# Mutations in a minibinder against dihydroneopterin aldolase

The target was dihydroneopterin aldolase from Hydrogenophilaceae.

Target sequence: MYEVFIDEMEVVVPVGLCPHERLAPQRLLVSVRARGALPIRPHDLSACIDYSLAVDRVSAWQSAPHVDLLETLATELVDHLFRHDPKIDWVEVTLAKPDFYPNARAVGVRIAHSRDSYAARTAL

Starting binder, 66 residues: SNVAPEKRPLARRYVAERRRLMREADAALERDIPEAIAIARELHAVNDDFVRETGGSYDDLGELLQ

In silico complex, binder last:
């Protein structure tokens, strides 16, 4: 088992429930951790977890319509990763608003799923 | 709108600046993330100044932008 990761990728996203958040996009810090089986042949790119799937999807949020909840974006990203990379068995997503409170480093959400726990959640 | 009539010219100037900044933010988003962050911060500052200087709400600003 190994982990690929993205640490605090900066994007500008229209997100948030507060009235001031609905009027302008804000800086969001995105972290992703994805785990799967360590490749037998580490030179074989097809055997490696593809973190570019997360980068590309997160970048697309910048031009998407406004979303009220960070939980919605985080869940969508988990779903995207499980659907498009079968090598991933576990994902953690952290979405942080670093500019929301002047005296907090950031506030946000962190969610984690195994492939099995995510499949059980979406069956509902 | 809850913007007082005497403040409406000032409110219109903030709305115009807000629209200009949003066009600049859209242009920066795919190519210059540090610039997009700076413009987003300026947008929030302009929105806050609208509320402070005109007495209107964020909802009033949203209505004026429609």
């Amino acid at each position: 088992m190994y982990e690929v990761f993205i640490d605090e990728m900066e994007v500008v996203v229209p997100v948030g429930l507060c009235p001031h958040e609905r009027l302008a996009p804000q800086r969001l810090l995105v972290s992703v951790r994805a785990r799967g089986a360590l490749p037998i042949r580490p030179h074989d790119l097809s055997a490696c977890i593809d973190y570019s799937l997360a980068v590309d999807r997160v970048s697309a949020w910048q031009s998407a319509p406004h979303v009220d909840l960070l939980e919605t974006l985080a869940t969508e990203l988990v779903d995207h990763l499980f659907r498009h990379d079968p090598k991933i068995d576990w994902v953690e997503v952290t979405l942080a608003k670093p500019d929301f409170y002047p005296n907090a480093r950031a506030v946000g959400v962190r969610i984690a799923h195994s492939r099995d726990s995510y499949a059980a959640r979406t069956a509902l | 709108s809850n913007v007082a009539p005497e403040k409406r010219p000032l409110a219109r100037r903030y709305v115009a600046e807000r629209r200009r900044l949003m066009r600049e933010a859209d242009a920066a988003l795919e190519r210059d993330i540090p610039e997009a962050i700076a413009i987003a911060r300026e947008l929030h500052a302009v929105n806050d100044d609208f509320v402070r200087e005109t007495g209107g709400s964020y909802d009033d600003l949203g209505e004026l932008l429609q």

All structures and effects on binding described here were computed, not measured.

## I33A

The binder's I33, in helix 2, lay against E10 on a target strand. With I33A in place, the target was predicted to be engaged better than by the starting binder. Alanine kept no steady contact, so the contacts did not explain the gain. This mutant became the parent sequence, the base for further mutations.

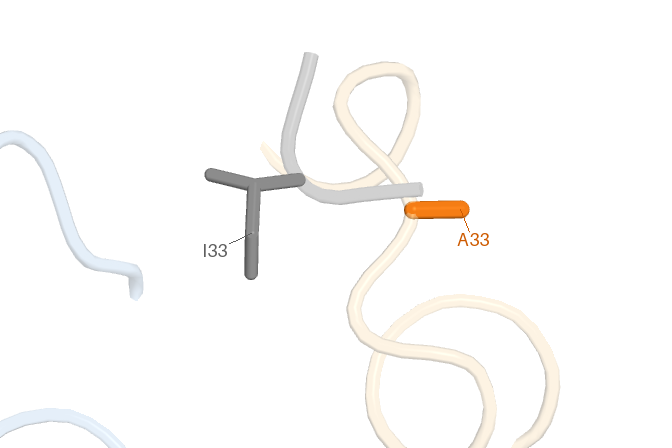
I33A, with the old binder overlaid on the new pose and no target residue near enough to draw; close-ups show old side chains in gray, new ones in orange and target residues in blue. The close-ups each come from a single predicted structure, whose polar contacts are dashed; a bond that most other predictions lack is treated as absent in the text.

## R18H+L61M

Both binder residues met the target's L23: R18, in helix 1, hydrogen-bonded to its backbone, and L61, in helix 3, rested against it. The double mutant outperformed the parent sequence in the prediction. H18 traded the hydrogen bond for packing against that leucine, and M61 kept its contact. The pair may have enclosed the nonpolar side chain more snugly, though neither could be credited alone. Both were carried forward.

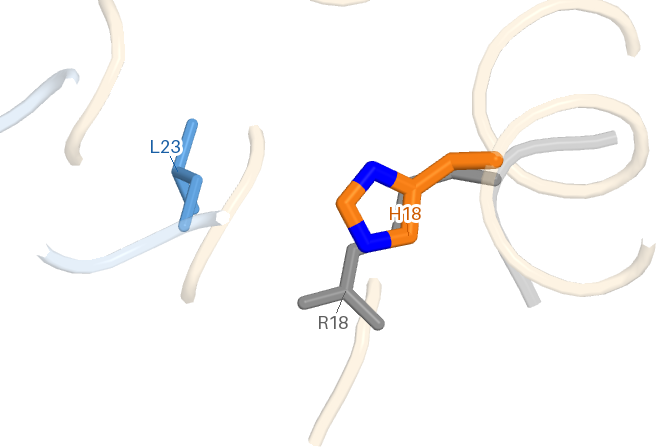
R18H beside the target's L23.

## R8L

R8, in binder helix 1, had no lasting contact with the target. After R8L, modelled binding moved neither up nor down appreciably. Leucine also stayed clear of the target, which probably explained why removing the charge mattered so little. R8 was retained.

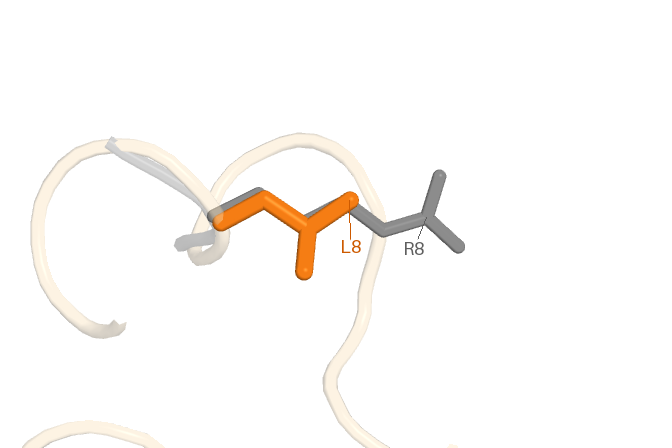
R8L, with no target residue near enough to draw.

## H44N

H44, in binder helix 2, hydrogen-bonded to the backbone of the target's loop residues A24 and P25 and leaned on A24. Set against the parent sequence, H44N showed inferior predicted binding. Asparagine kept only the bond to P25. Histidine's ring apparently combined hydrogen bonding and packing in a way the smaller amide could not, and H44 stayed.

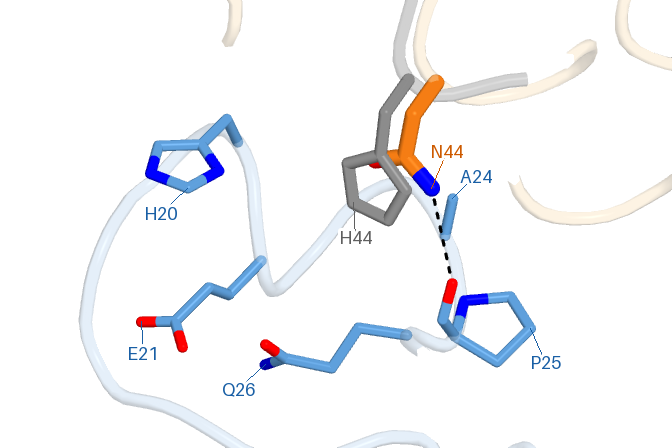
H44N with the target's H20, E21, A24, P25 and Q26.

## I37Q

I37, in binder helix 2, lay across the target's strand residues E10, V12 and R27. Grafting I37Q onto the parent sequence left its predicted grip essentially unchanged. Glutamine touched only E10, while the binder's R41 settled against the target's R27, perhaps offsetting the loss. The mutation was not adopted.

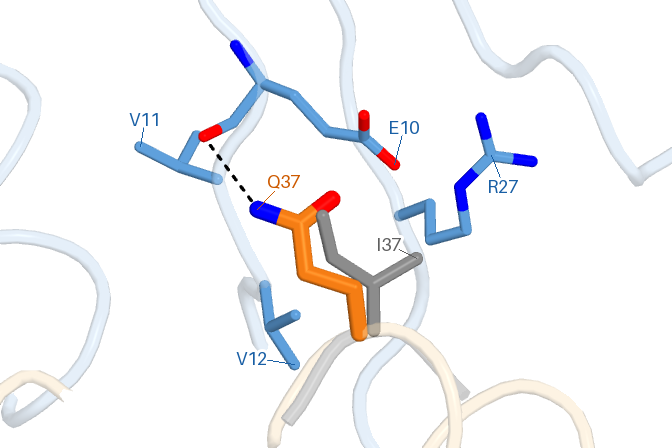
I37Q with the target's E10, V11, V12 and R27.

## A36G+L65N

The binder's A36, in helix 2, grazed the target's V12, and L65, in helix 3, grazed its L23. This mutant was expected to bind far less tightly than the parent sequence. It could not be placed reliably on the target, so no new contacts could be read. Glycine may have destabilized the helix, or asparagine may have removed useful nonpolar surface. Both were discarded.

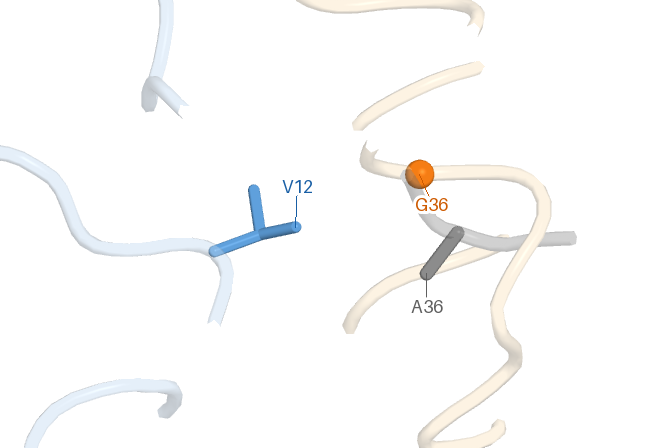
A36G near the target's V12.

## A40T+H44Y

In binder helix 2, A40 lightly brushed the target's V12 and P25, while H44 held the backbone of A24 and P25. With A40T+H44Y in place, predicted engagement was worse than with the parent sequence.

T40 pressed against V12 and P25. Y44 spread over the target's H20, A24, P25 and Q26 but hydrogen-bonded only to A24. As with asparagine, one backbone partner was lost, which may have outweighed the extra packing, although T40 could also have been responsible. Neither was kept.

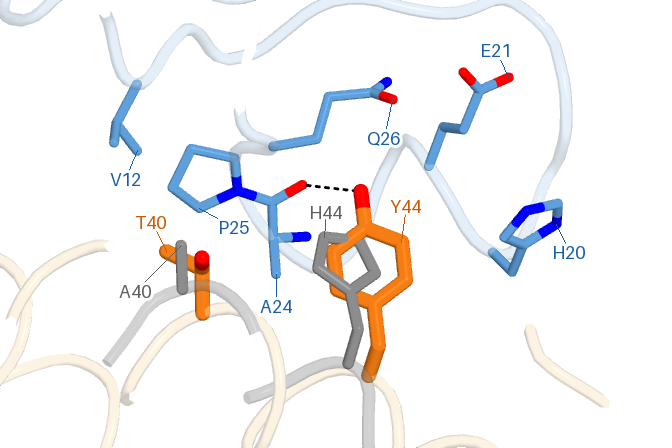
A40T+H44Y with the target's V12, H20, E21, A24, P25 and Q26.

## H44W+G62M

This mutant replaced the binder's H44, bonded to the target's A24–P25 loop, and G62 in helix 3, which only skimmed the target's L23. Computationally, it underperformed the parent sequence by a wide margin. No trustworthy bound arrangement emerged. Both side chains had grown considerably, so crowding at either site was plausible, and both mutations were dropped.

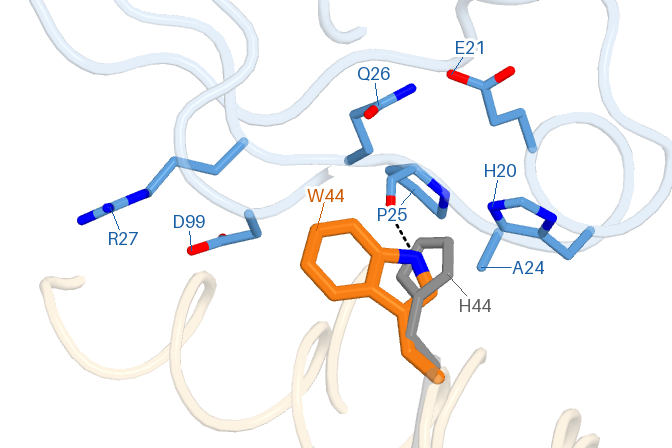
H44W with the target's H20, E21, A24, P25, Q26, R27 and D99.

## L29Q

L29, in binder helix 1, bridged the target's V12 and Q62. After L29Q, modelled binding moved downward. Glutamine still reached Q62 but lost V12, suggesting that a polar amide was a poor substitute for leucine beside this nonpolar valine. L29 was retained.

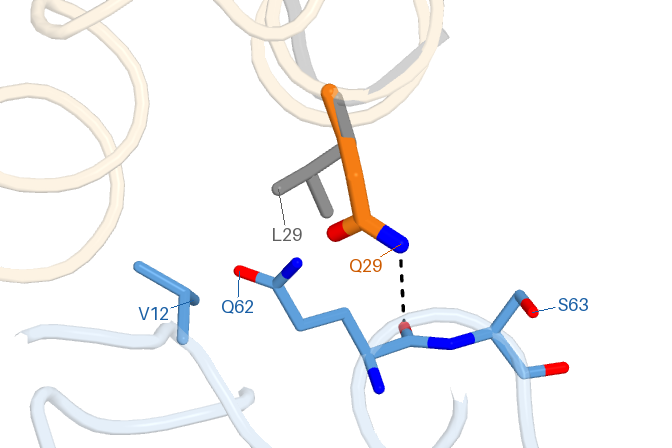
L29Q with the target's V12, Q62 and S63.

## A25L

The binder's A25, in helix 1, made no consistent contact with the target. Compared with the parent sequence, A25L showed superior predicted binding. Leucine reached the target's V12 and P25, probably covering nonpolar surface that alanine was too short to reach. This mutant became the parent sequence.

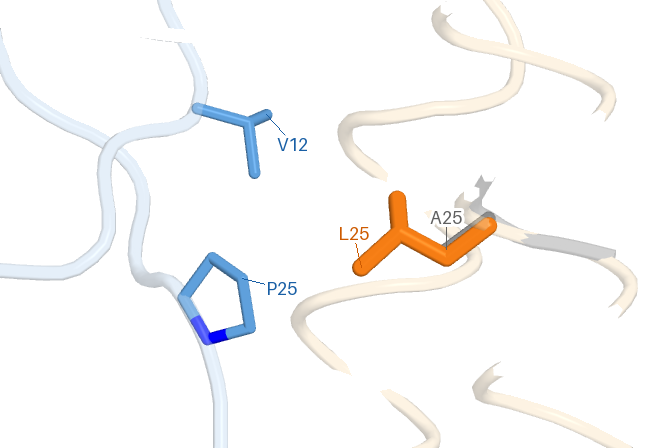
A25L with the target's V12 and P25.

## Y58N

Y58, in binder helix 3, rested on P19, H20 and L23 of a target helix. Introducing Y58N loosened the predicted grip on the target. Asparagine touched the same residues, while the binder's R41 lost its packing against the target's D99. A small amide likely covered the helix less fully than an aromatic ring did. Y58 stayed.

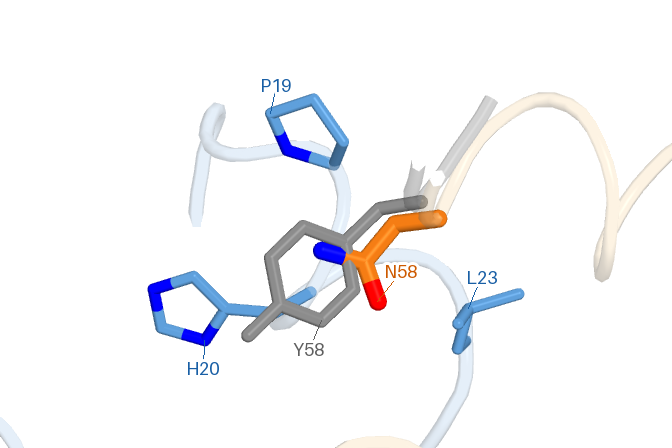
Y58N with the target's P19, H20 and L23.

## A33I+R41K+L43V

All three mutations lay in binder helix 2. A33 had no stable contact, and L43 lay against the target's A24. R41 packed and formed a salt bridge with the target's D99, close to the like-charged R27. The mutant was predicted to bind more tightly than the parent sequence.

The restored I33 just brushed the target's E10 and Q62, K41 kept the salt bridge and remained near R27, and V43 still met A24. The binder's L29 picked up contact with the target's V12 as L25 and A40 lost it. These shifts singled out no cause, but isoleucine at position 33 was evidently acceptable in this setting. All three were carried forward.

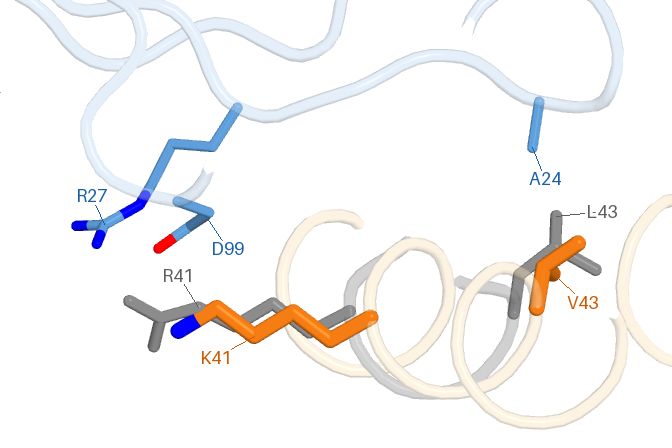
R41K+L43V with the target's A24, R27 and D99.

## V43L+N47T+M61S

In the binder, V43 touched the target's A24, while N47 in helix 2 and M61 in helix 3 both contacted its L23. With these three mutations, the target was predicted to be engaged far worse than by the parent sequence.

L43 and T47 kept their partners, but S61 lost the target's L23. The binder's H18 switched from packing against that leucine to bonding with its backbone, Y58 lost the target's H20, and L25 regained V12. Uncovering L23 was a plausible cause, though no mutation was isolated. None was kept.

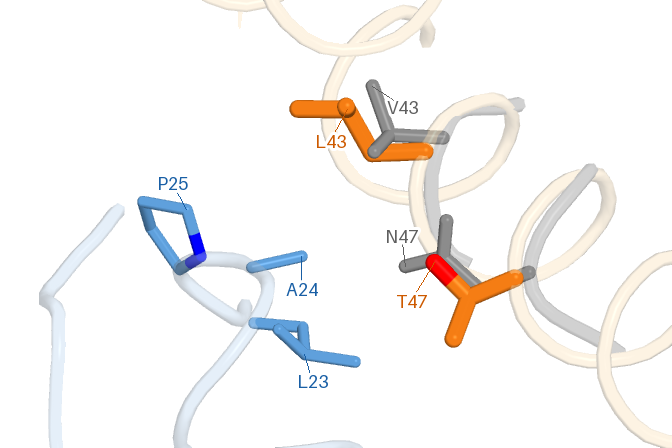
V43L+N47T with the target's L23, A24 and P25.

## L25F+V43I

The binder's L25 now touched only the target's P25, and V43 met its A24. In predicted binding, L25F+V43I roughly matched the parent sequence. F25 reached both V12 and P25, I43 kept A24, and the binder's K41 came against the target's R27. However, the binder's L29 lost V12, so nonpolar contact seemed to be redistributed rather than added. The parent sequence stood.

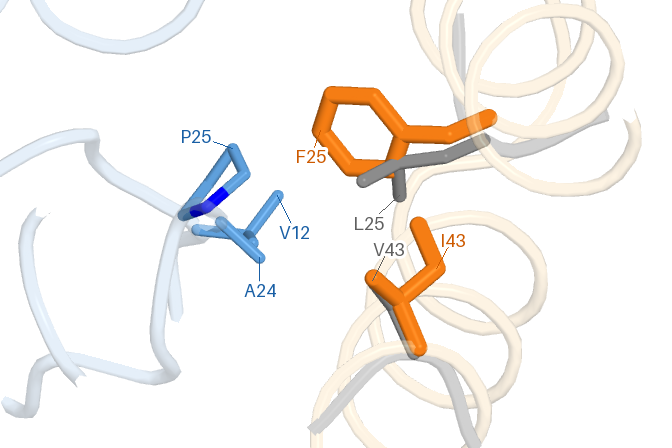
L25F+V43I with the target's V12, A24 and P25.

## I33M+Y58W

The binder's I33 grazed the target's E10 and Q62, and Y58 covered its P19, H20 and L23. After I33M+Y58W, computed binding stayed about level. M33 lay against the target's E10 and V11, and W58 kept tyrosine's partners, suggesting that another aromatic ring could serve there. Contact with the target's V12 passed from the binder's I37 to L25. Neither mutation was adopted.

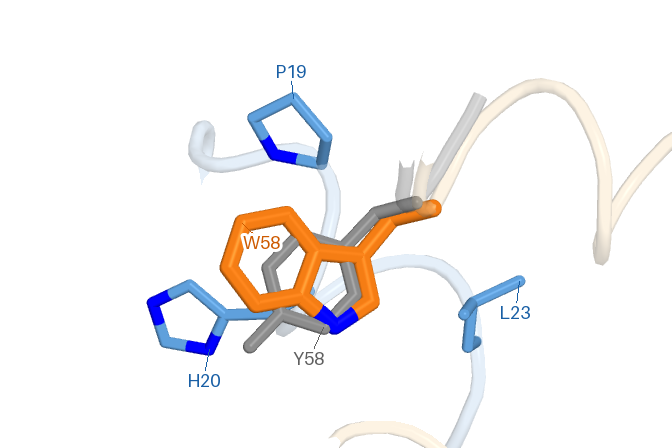
Y58W with the target's P19, H20 and L23.

## A36Y

A36, in binder helix 2, had only marginal contact with the target's V12. Set against the parent sequence, A36Y gave inferior predicted binding. Tyrosine reached the target's V12 and Q62, and the binder's A40 also gained V12. Meanwhile, L29 lost V12 and K41 lost its salt bridge to the target's D99. The large ring may have pushed the interface out of position, and A36 was retained.

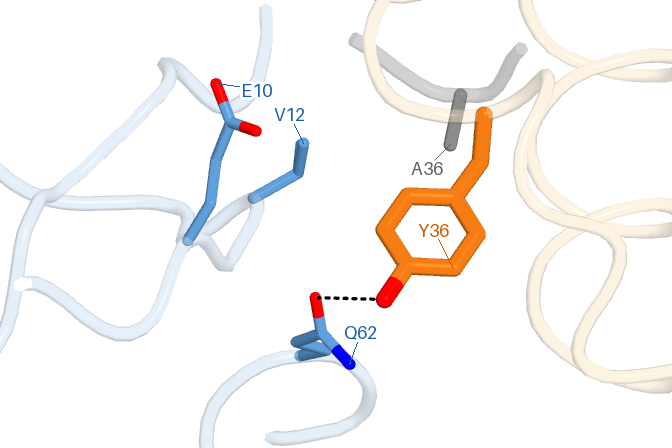
A36Y with the target's E10, V12 and Q62.

## The resulting design

The best design was the one produced by A33I+R41K+L43V. Position 33 had returned to isoleucine, so it differed from the start by R18H+A25L+R41K+L43V+L61M. It was predicted to bind far better than the starting binder, with a confidently modelled interface.

Final sequence: SNVAPEKRPLARRYVAEHRRLMRELDAALERDIPEAIAIAKEVHAVNDDFVRETGGSYDDMGELLQ

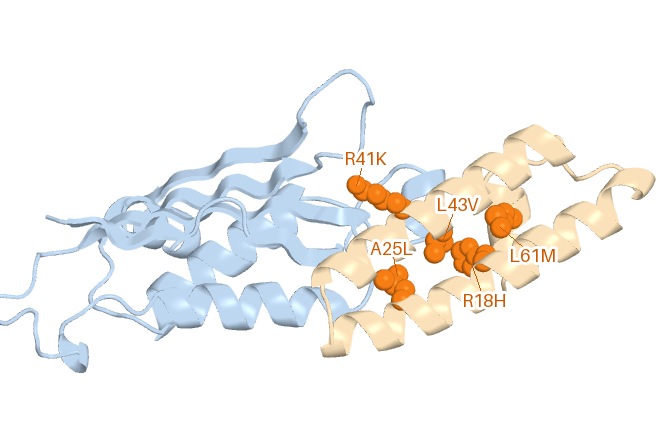
The final complex, with the target in pale blue, the binder in pale orange and side chains that differ from the start as orange spheres.

## What the target wanted from a binder

The predictions favored nonpolar cover for the target's V12 and P25, supplied by the binder's M22, L25, L29 and I37. Leucine was preferred to alanine at position 25 and to glutamine at 29, whereas 37 tolerated glutamine. They also favored enclosing the target's L23 with the binder's H18, N47, M61 and an aromatic residue at 58, which extended over the target's P19 and H20.

At the target's A24–P25 loop, the preferred binder residue was H44, which bonded to the backbone of both residues, with a branched nonpolar side chain beside it at 43. Every improved design kept a positive charge at binder position 41, facing the target's D99.

The predictions argued against replacing the binder's H44, putting small polar residues at 58 or 61, and departing from alanine at 36. The evidence against S61 and G36 came only from combined mutations, as did that against M62 and N65. Added bulk was favored where it reached nonpolar surface, but not where it cost a backbone hydrogen bond or the salt bridge.